A glutamate partway along an acidic helical stretch is the landmark of this site: the starting nanobody meets it with an arginine, a tryptophan and a piece of its CDR3 backbone. The target is a DUF4404 family protein from Gammaproteobacteria, possibly just one domain of it.

Target sequence: MSKERIRELLGQLKEEIRRTDVDDELQAMMGELDADIHGVIENEEDVSAVVDRAKELEADFATRHPAAAGFFREVIDLLVRMGI

Starting nanobody: QVQLVESGGGVVQTGDSLMLSCTVSGHISSIRWMGWFRQTPRKQREFVAAINTRGAVTIYGNSVKGRFTVSRDNAKNMVYLRMNSLKPEDTAVYFCAVSLGHVRGILDPGGIDYWGQGTQVTVSS

Co-folded model of the target and the binder:
Amino acid sequence: MSKERIRELLGQLKEEIRRTDVDDELQAMMGELDADIHGVIENEEDVSAVVDRAKELEADFATRHPAAAGFFREVIDLLVRMGI
Amino acid sequence: QVQLVESGGGVVQTGDSLMLSCTVSGHISSIRWMGWFRQTPRKQREFVAAINTRGAVTIYGNSVKGRFTVSRDNAKNMVYLRMNSLKPEDTAVYFCAVSLGHVRGILDPGGIDYWGQGTQVTVSS
């Protein structure tokens, strides 16, 4: 199901970020996003604002961290399907 | 509205530690980030540290990393700044700050939704 896939992707994303020397701002943005996405999938919180934040964070990763950006893209796609 | 009251400022010596506290009251359910800025005369407010309301996600300004720790007490609606290894350069008015936005909202004075009145910290040589 989509929620299980999102949990899996978040785990892979956090592992990728741990292996990568990202700056403190990006780490804080990822930590915030992780908590918000868990709010969506565990507590059925509103998904639309979380998608917008995930897109912003993907853009920040895209130029310097393409592997992480790929995981973000897949998470965003699944979150968008949940909001429809 | 949200009200912020700082305490714990004072005069200390180089190398000392000090802990600032901020009591957060009012309509607190919308708060996403709590943090600290500081200001010296003729300069803009500088980001010091912040903590996320959902968890222990923290971020620090480069000049204070490794010396300062931000924390919060959910039961008391308080945010703290523990300042170790203080230097004369840390002399400033310290402001408690709250953002209803994402982490980038707390990093810049323009993204702050509510400010405290400030507390003076003076570090003697």

Numbering is sequential along each chain, with no antibody scheme, so the landmark is the target's Glu32. Every structure and change in binding here is computed, and none is measured. Each candidate is built on and compared with the baseline, the best design so far.

N52D/R54H/T58S/I59V, all in CDR2, ranks worse than the starting design. In the baseline, the binder's Arg54 forms salt bridges with the target's Asp36 and Glu45, and its Ile59 lies against the target's Asp24, Glu25 and Ala28. Binder residues Asn52 and Thr58 make little or no contact. The candidate has no reliable modelled pose. Removing positive charge and adding negative charge beside an acidic surface may hurt, but no single substitution can be blamed.

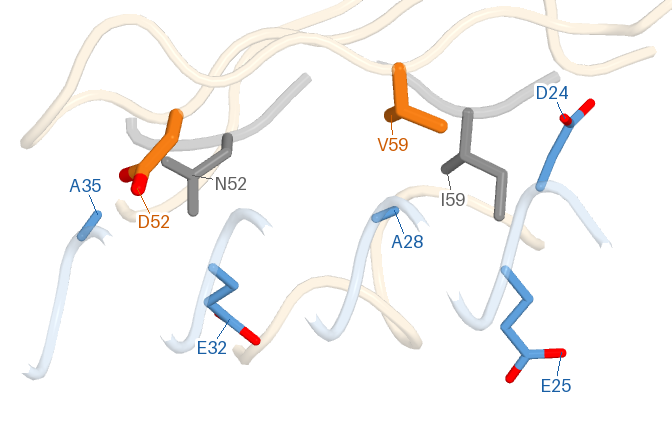
I59V and N52D near target Asp24, Glu25, Ala28 and Glu32, with old side chains in gray, new ones in orange and target residues in blue. Here and below, any dashes link polar atoms that lie close in one sampled model; a bond that most other predictions lack is treated as absent in the text.

With R54Y alone, the modelled interaction gets much weaker. Besides its salt bridges, the binder's Arg54 donates a hydrogen bond to the backbone of target Ala35 and rests against that residue. The model cannot place the tyrosine variant with confidence, plausibly because a neutral ring is a poor replacement for a positive charge among carboxylates.

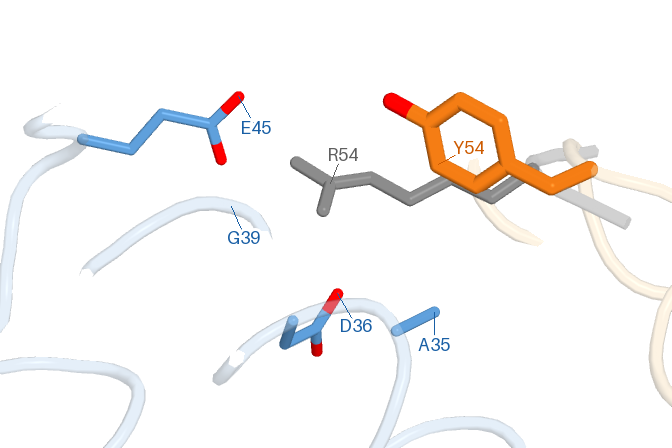
R54Y overlaid on the baseline pose, near target Ala35, Asp36 and Glu45.

R54Y/G101P/V103N/L107Q scores far below the baseline. On top of losing the arginine, it alters CDR3, where Val103 sits against target Met29, Leu107 leans on target Glu25 and Gly101 grazes target Glu32. Polar amides could weaken that packing, and proline could distort the loop. There is no dependable pose to check, though, and R54Y already causes a large drop by itself.

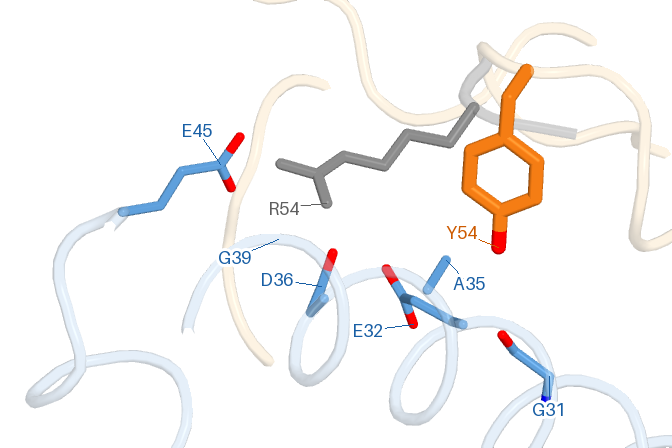
R54Y from this combination, superimposed on the baseline pose beside target Glu32, Ala35, Asp36 and Glu45.

I59D makes the nanobody much less likely to bind, by the model. The CDR2 isoleucine offers a nonpolar surface to the target's Asp24, Glu25 and Ala28, whereas aspartate would bring a carboxylate close to those acids. Repulsion and lost packing are both reasonable suspects, although no convincing complex emerges.

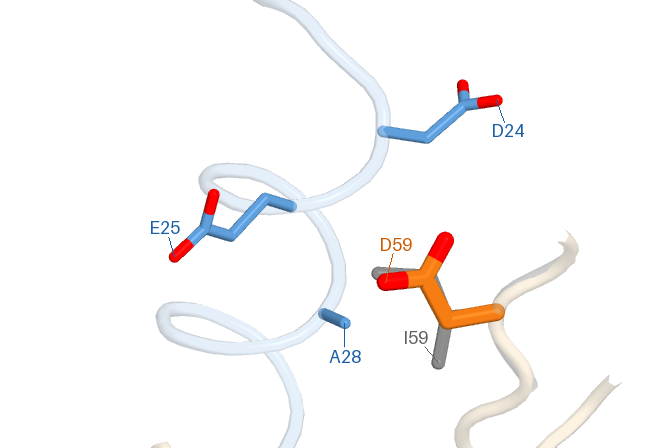
I59D laid onto the baseline pose, with target Asp24, Glu25 and Ala28.

I59T ranks far worse too. Threonine keeps isoleucine's branching and adds no charge, yet its placement on the target is uncertain. Repulsion therefore cannot be the whole story at this position, and the size or nonpolar character of the side chain probably matters.

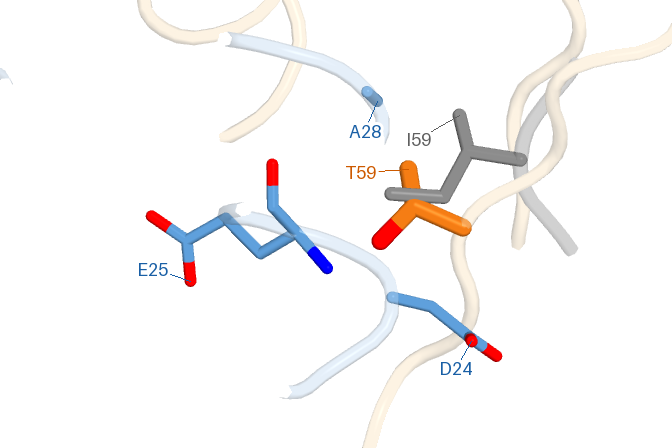
I59T beside target Asp24, Glu25 and Ala28.

L107E, in CDR3, greatly weakens the modelled interaction. Leucine rests against the target's Glu25, a sensible pairing because glutamate has a hydrocarbon stem beneath its charged tip. A glutamate on the binder would presumably set like charges side by side, and the model finds no settled arrangement for it.

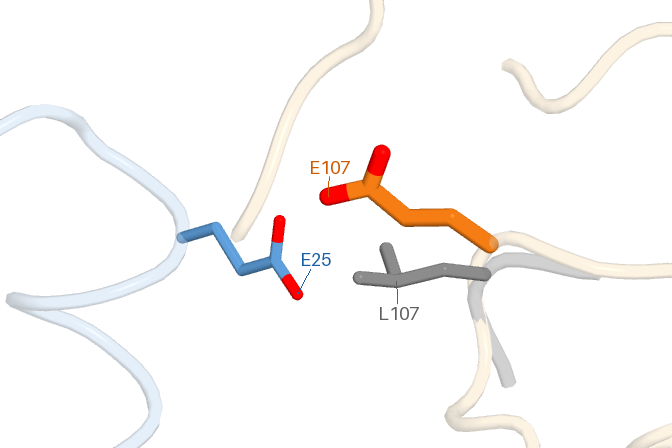
L107E overlaid on the baseline pose, next to target Glu25.

R32W/N52H/R54L/T58P comes out far below the baseline. The binder's Arg32, in CDR1, forms salt bridges with the target's Glu32 and Asp36, although it also sits near the positive target residue Arg53. This candidate removes both arginines that engage that aspartate and puts a proline in CDR2. Lost charge pairing is a likely cause, but the substitutions are not separated and the new contacts cannot be read reliably.

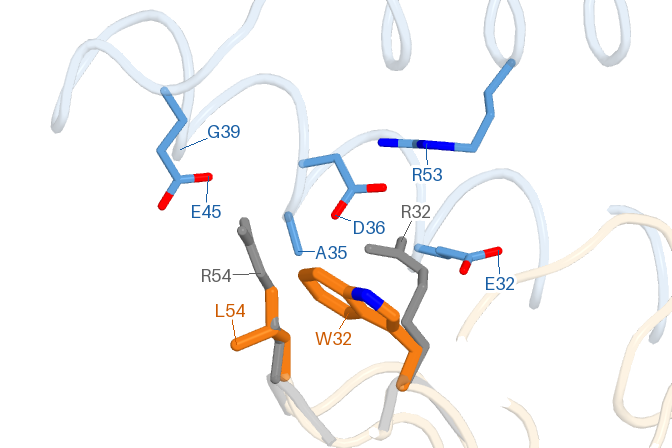
R54L and R32W on the baseline pose, with target Glu32, Asp36, Glu45 and Arg53.

R54H by itself is much less likely to bind, according to the model. Histidine is shorter than arginine and mostly neutral, so it probably cannot bridge to the target's Asp36 and Glu45, and no trustworthy pose results. Together with the tyrosine result, this suggests a need for positive charge, reach or both.

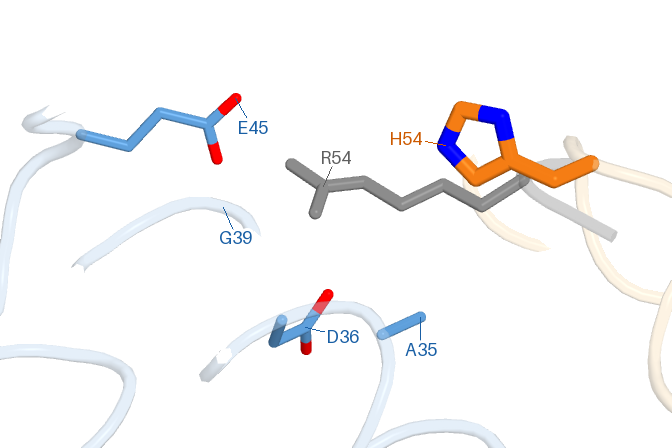
R54H superimposed on the baseline pose, near target Ala35, Asp36 and Glu45.

G105P ranks far worse than the baseline. This CDR3 glycine has no consistent contact with the target and the variant has no clear pose, so contacts don't explain the result. Glycine allows backbone angles that proline forbids, and the loop may need them to position its neighbouring Arg104, which pairs with the target's Glu25, Glu56 and Asp60.

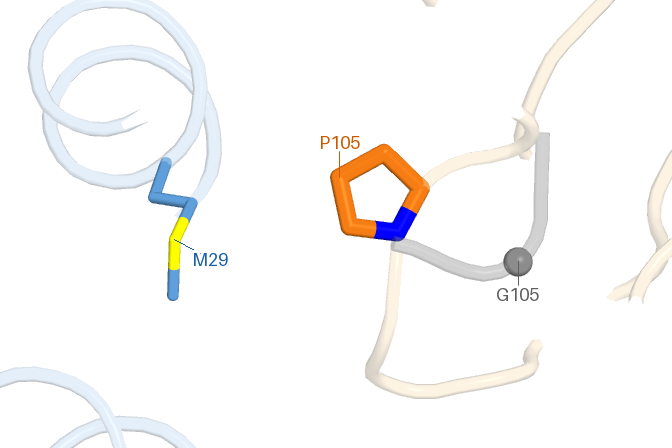
G105P laid onto the baseline pose, with target Met29.

With I59R, the predicted interaction becomes much weaker. Arginine might seem a natural partner for the target's Asp24 and Glu25, but the model cannot dock this variant convincingly. The position appears to favor isoleucine's compact nonpolar fit against the helix over a complementary charge.

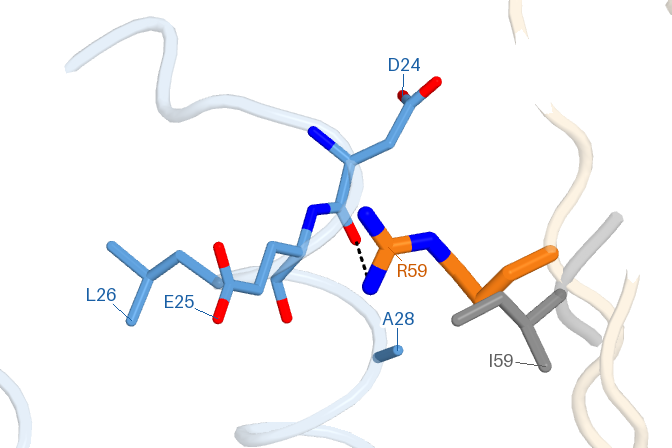
I59R among target Asp24, Glu25, Leu26 and Ala28.

I59V also scores far below the baseline. Valine is just one carbon smaller than isoleucine, yet the pose becomes unreliable, which suggests that the fit around target Ala28 depends on exact size and shape. Oddly, I59V and R54H each fare worse alone than the combination that held both alongside N52D/T58S. The contacts offer no explanation for that.

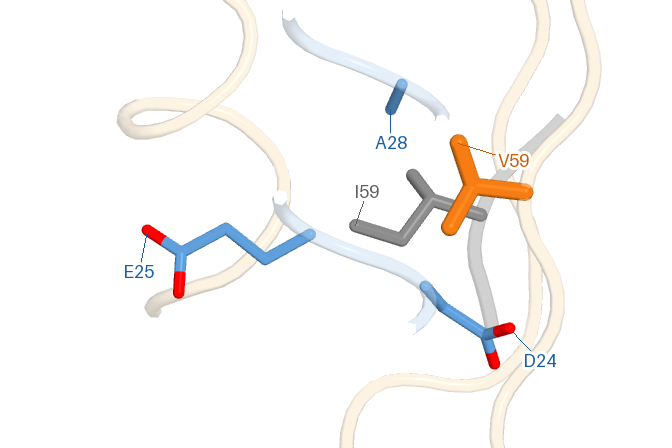
I59V next to target Asp24, Glu25 and Ala28.

N52F ranks better and becomes the baseline. The CDR2 asparagine only brushes the target's Glu32, whereas phenylalanine packs against it, probably covering the glutamate's hydrocarbon stem with its broad ring. The binder's Arg54 stops packing against target Ala35, a loss the gain evidently outweighs.

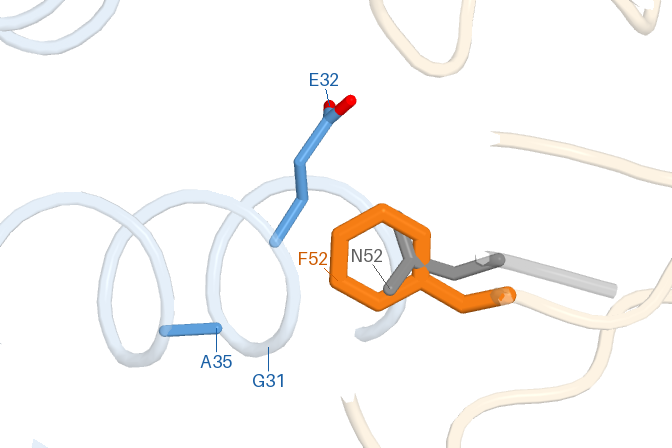
N52F beside target Gly31, Glu32 and Ala35.

On that baseline, R32H/F52K/V103R/R104N is far less likely to bind, by the model. It removes the new ring and the binder's Arg32 salt bridges. It also replaces Val103 and Arg104 in CDR3, which both lie against target Met29, with the arginine also bridging to target Glu25 and Asp60. No firm pose is found. Positive charges added elsewhere apparently cannot make up for these combined losses.

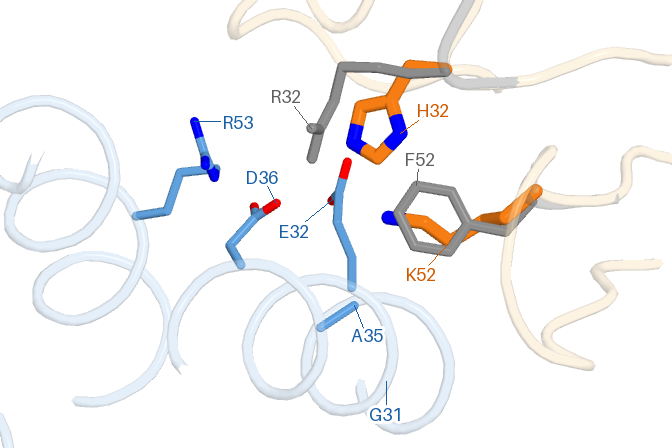
F52K and R32H overlaid on the baseline pose, with target Glu32, Ala35, Asp36 and Arg53.

R32S/F52S/I59Y/L107D weakens the modelled interaction sharply. Small serines replace the arginine and phenylalanine around the target's Glu32, tyrosine takes over the sensitive isoleucine position, and aspartate replaces the leucine facing target Glu25. Any of these could hurt, and the predicted complex is too uncertain to tell them apart.

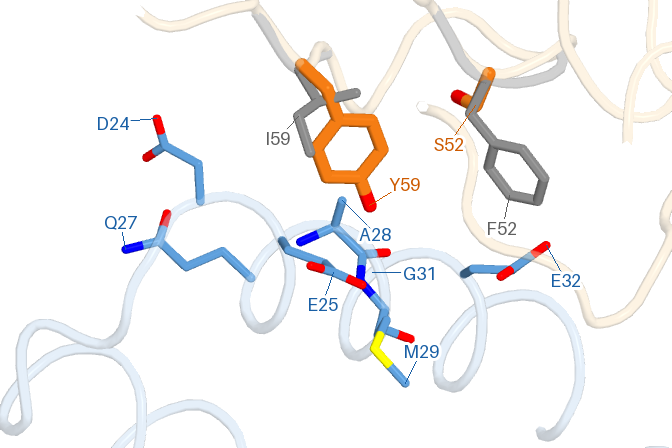
I59Y and F52S on the baseline pose, near target Asp24, Glu25, Ala28 and Glu32.

G55A scores above the baseline and is carried forward with N52F. The CDR2 glycine has no steady partner, while alanine just reaches the target's Ala35. So light a contact hardly explains the gain, and the methyl group may also help by restricting the loop's flexibility.

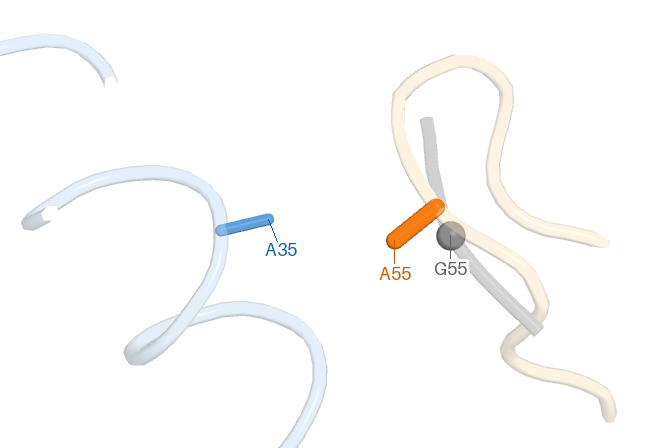
G55A next to target Ala35.

R32K/F52W/A55L/H102F ranks far worse than this baseline. Lysine keeps the charge facing the target's Glu32 and Asp36 but lacks arginine's broad hydrogen-bonding head. Tryptophan and leucine add bulk in CDR2, while phenylalanine replaces a CDR3 histidine lying against target Arg53. Crowding or poorer salt bridges could be responsible, but without a credible pose the cause stays open.

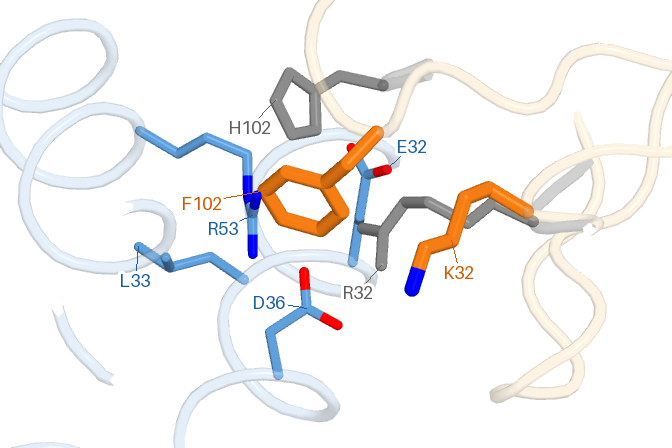
H102F and R32K superimposed on the baseline pose, with target Glu32, Leu33, Asp36 and Arg53.

For R32T/W33V/F52A/L107T, the modelled interaction is much weaker. The binder's Arg32, Trp33 and Phe52 surround the target's Glu32, supplying a salt bridge, a hydrogen bond and packing. All of them shrink here, as does the leucine against target Glu25. The model loses confidence in the placement, probably because so much of the interface is stripped away at once.

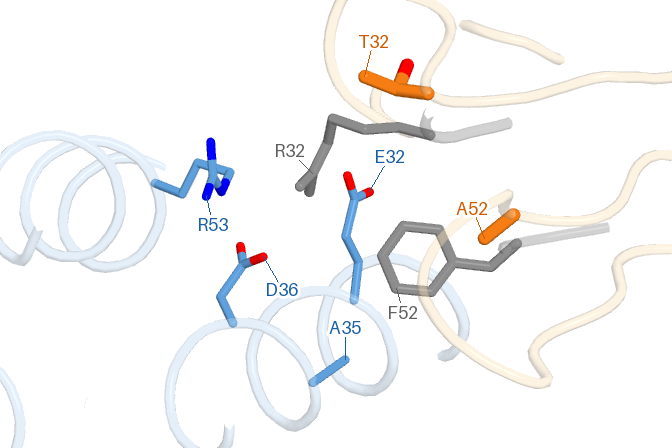
R32T and F52A near target Glu32, Ala35, Asp36 and Arg53.

H102F/V103L/D108N/D113N, all in CDR3, is more likely to bind, by the model, and is kept. Where the binder's His102 rests only on target Arg53, Phe102 also reaches target Glu32 and Ala49. Like the valine before it, the binder's Leu103 contacts target Met29 and hydrogen-bonds through its backbone to target Glu32, but it trades packing on that glutamate for packing on target Glu25 and Ala28.

Binder positions 108 and 113 make no steady contact before or after, although removing their negative charges may suit an acidic target. The credit belongs to the whole set, since no substitution is isolated and H102F also appears in a candidate that ranks far worse.

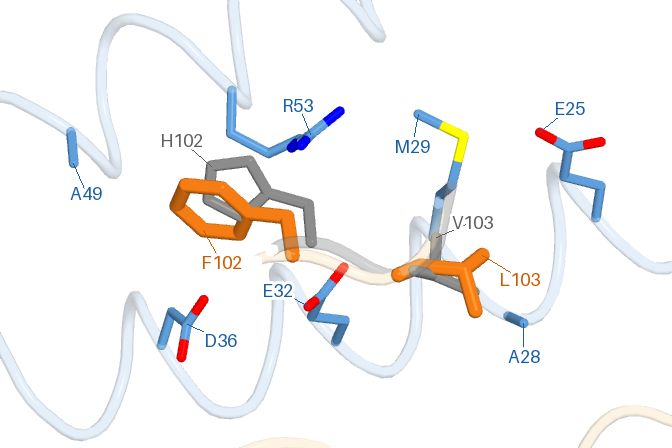
V103L and H102F with target Glu25, Ala28, Met29, Glu32, Ala49 and Arg53.

That candidate is the best overall, carrying N52F/G55A/H102F/V103L/D108N/D113N. It ranks far better than the start, and its predicted interface is moderately confident.

Final nanobody: QVQLVESGGGVVQTGDSLMLSCTVSGHISSIRWMGWFRQTPRKQREFVAAIFTRAAVTIYGNSVKGRFTVSRDNAKNMVYLRMNSLKPEDTAVYFCAVSLGFLRGILNPGGINYWGQGTQVTVSS

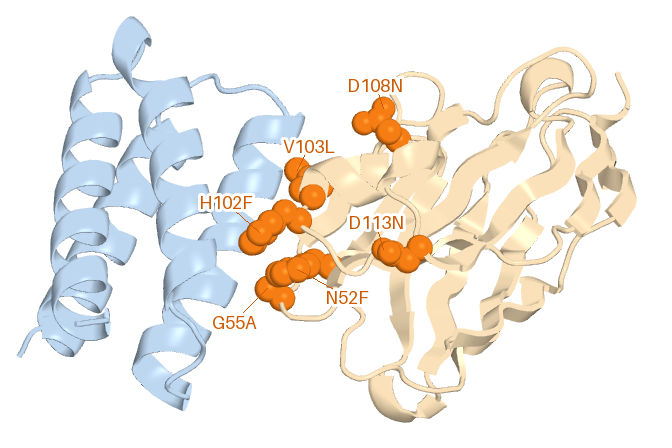
The whole final complex, with the target in pale blue, the binder in pale orange and side chains that differ from the start as orange spheres.

For this target, the predictions favor a binder that encloses Glu32, using its own Arg32 for a salt bridge, Trp33 and the backbone at 103 for hydrogen bonds, and phenylalanines at 52 and 102 for packing. They also favor long positive side chains at specific places: binder Arg54 facing target Asp36 and Glu45, and binder Arg104 facing target Glu25 and Asp60. The framework's Lys65 pairs with target Asp24, though it is never varied.

Between those charges, the favored binder surface is nonpolar. Its Val57, Ile59, Leu103 and Leu107 cover the target's Glu25, Ala28, Met29 and Gly31, and isoleucine outranks every replacement tried at 59. Alanine is preferred to glycine at binder position 55. The predictions argue against acids at binder positions 59 or 107, proline at 105, giving up Arg54, and shrinking several of the side chains around the central glutamate together.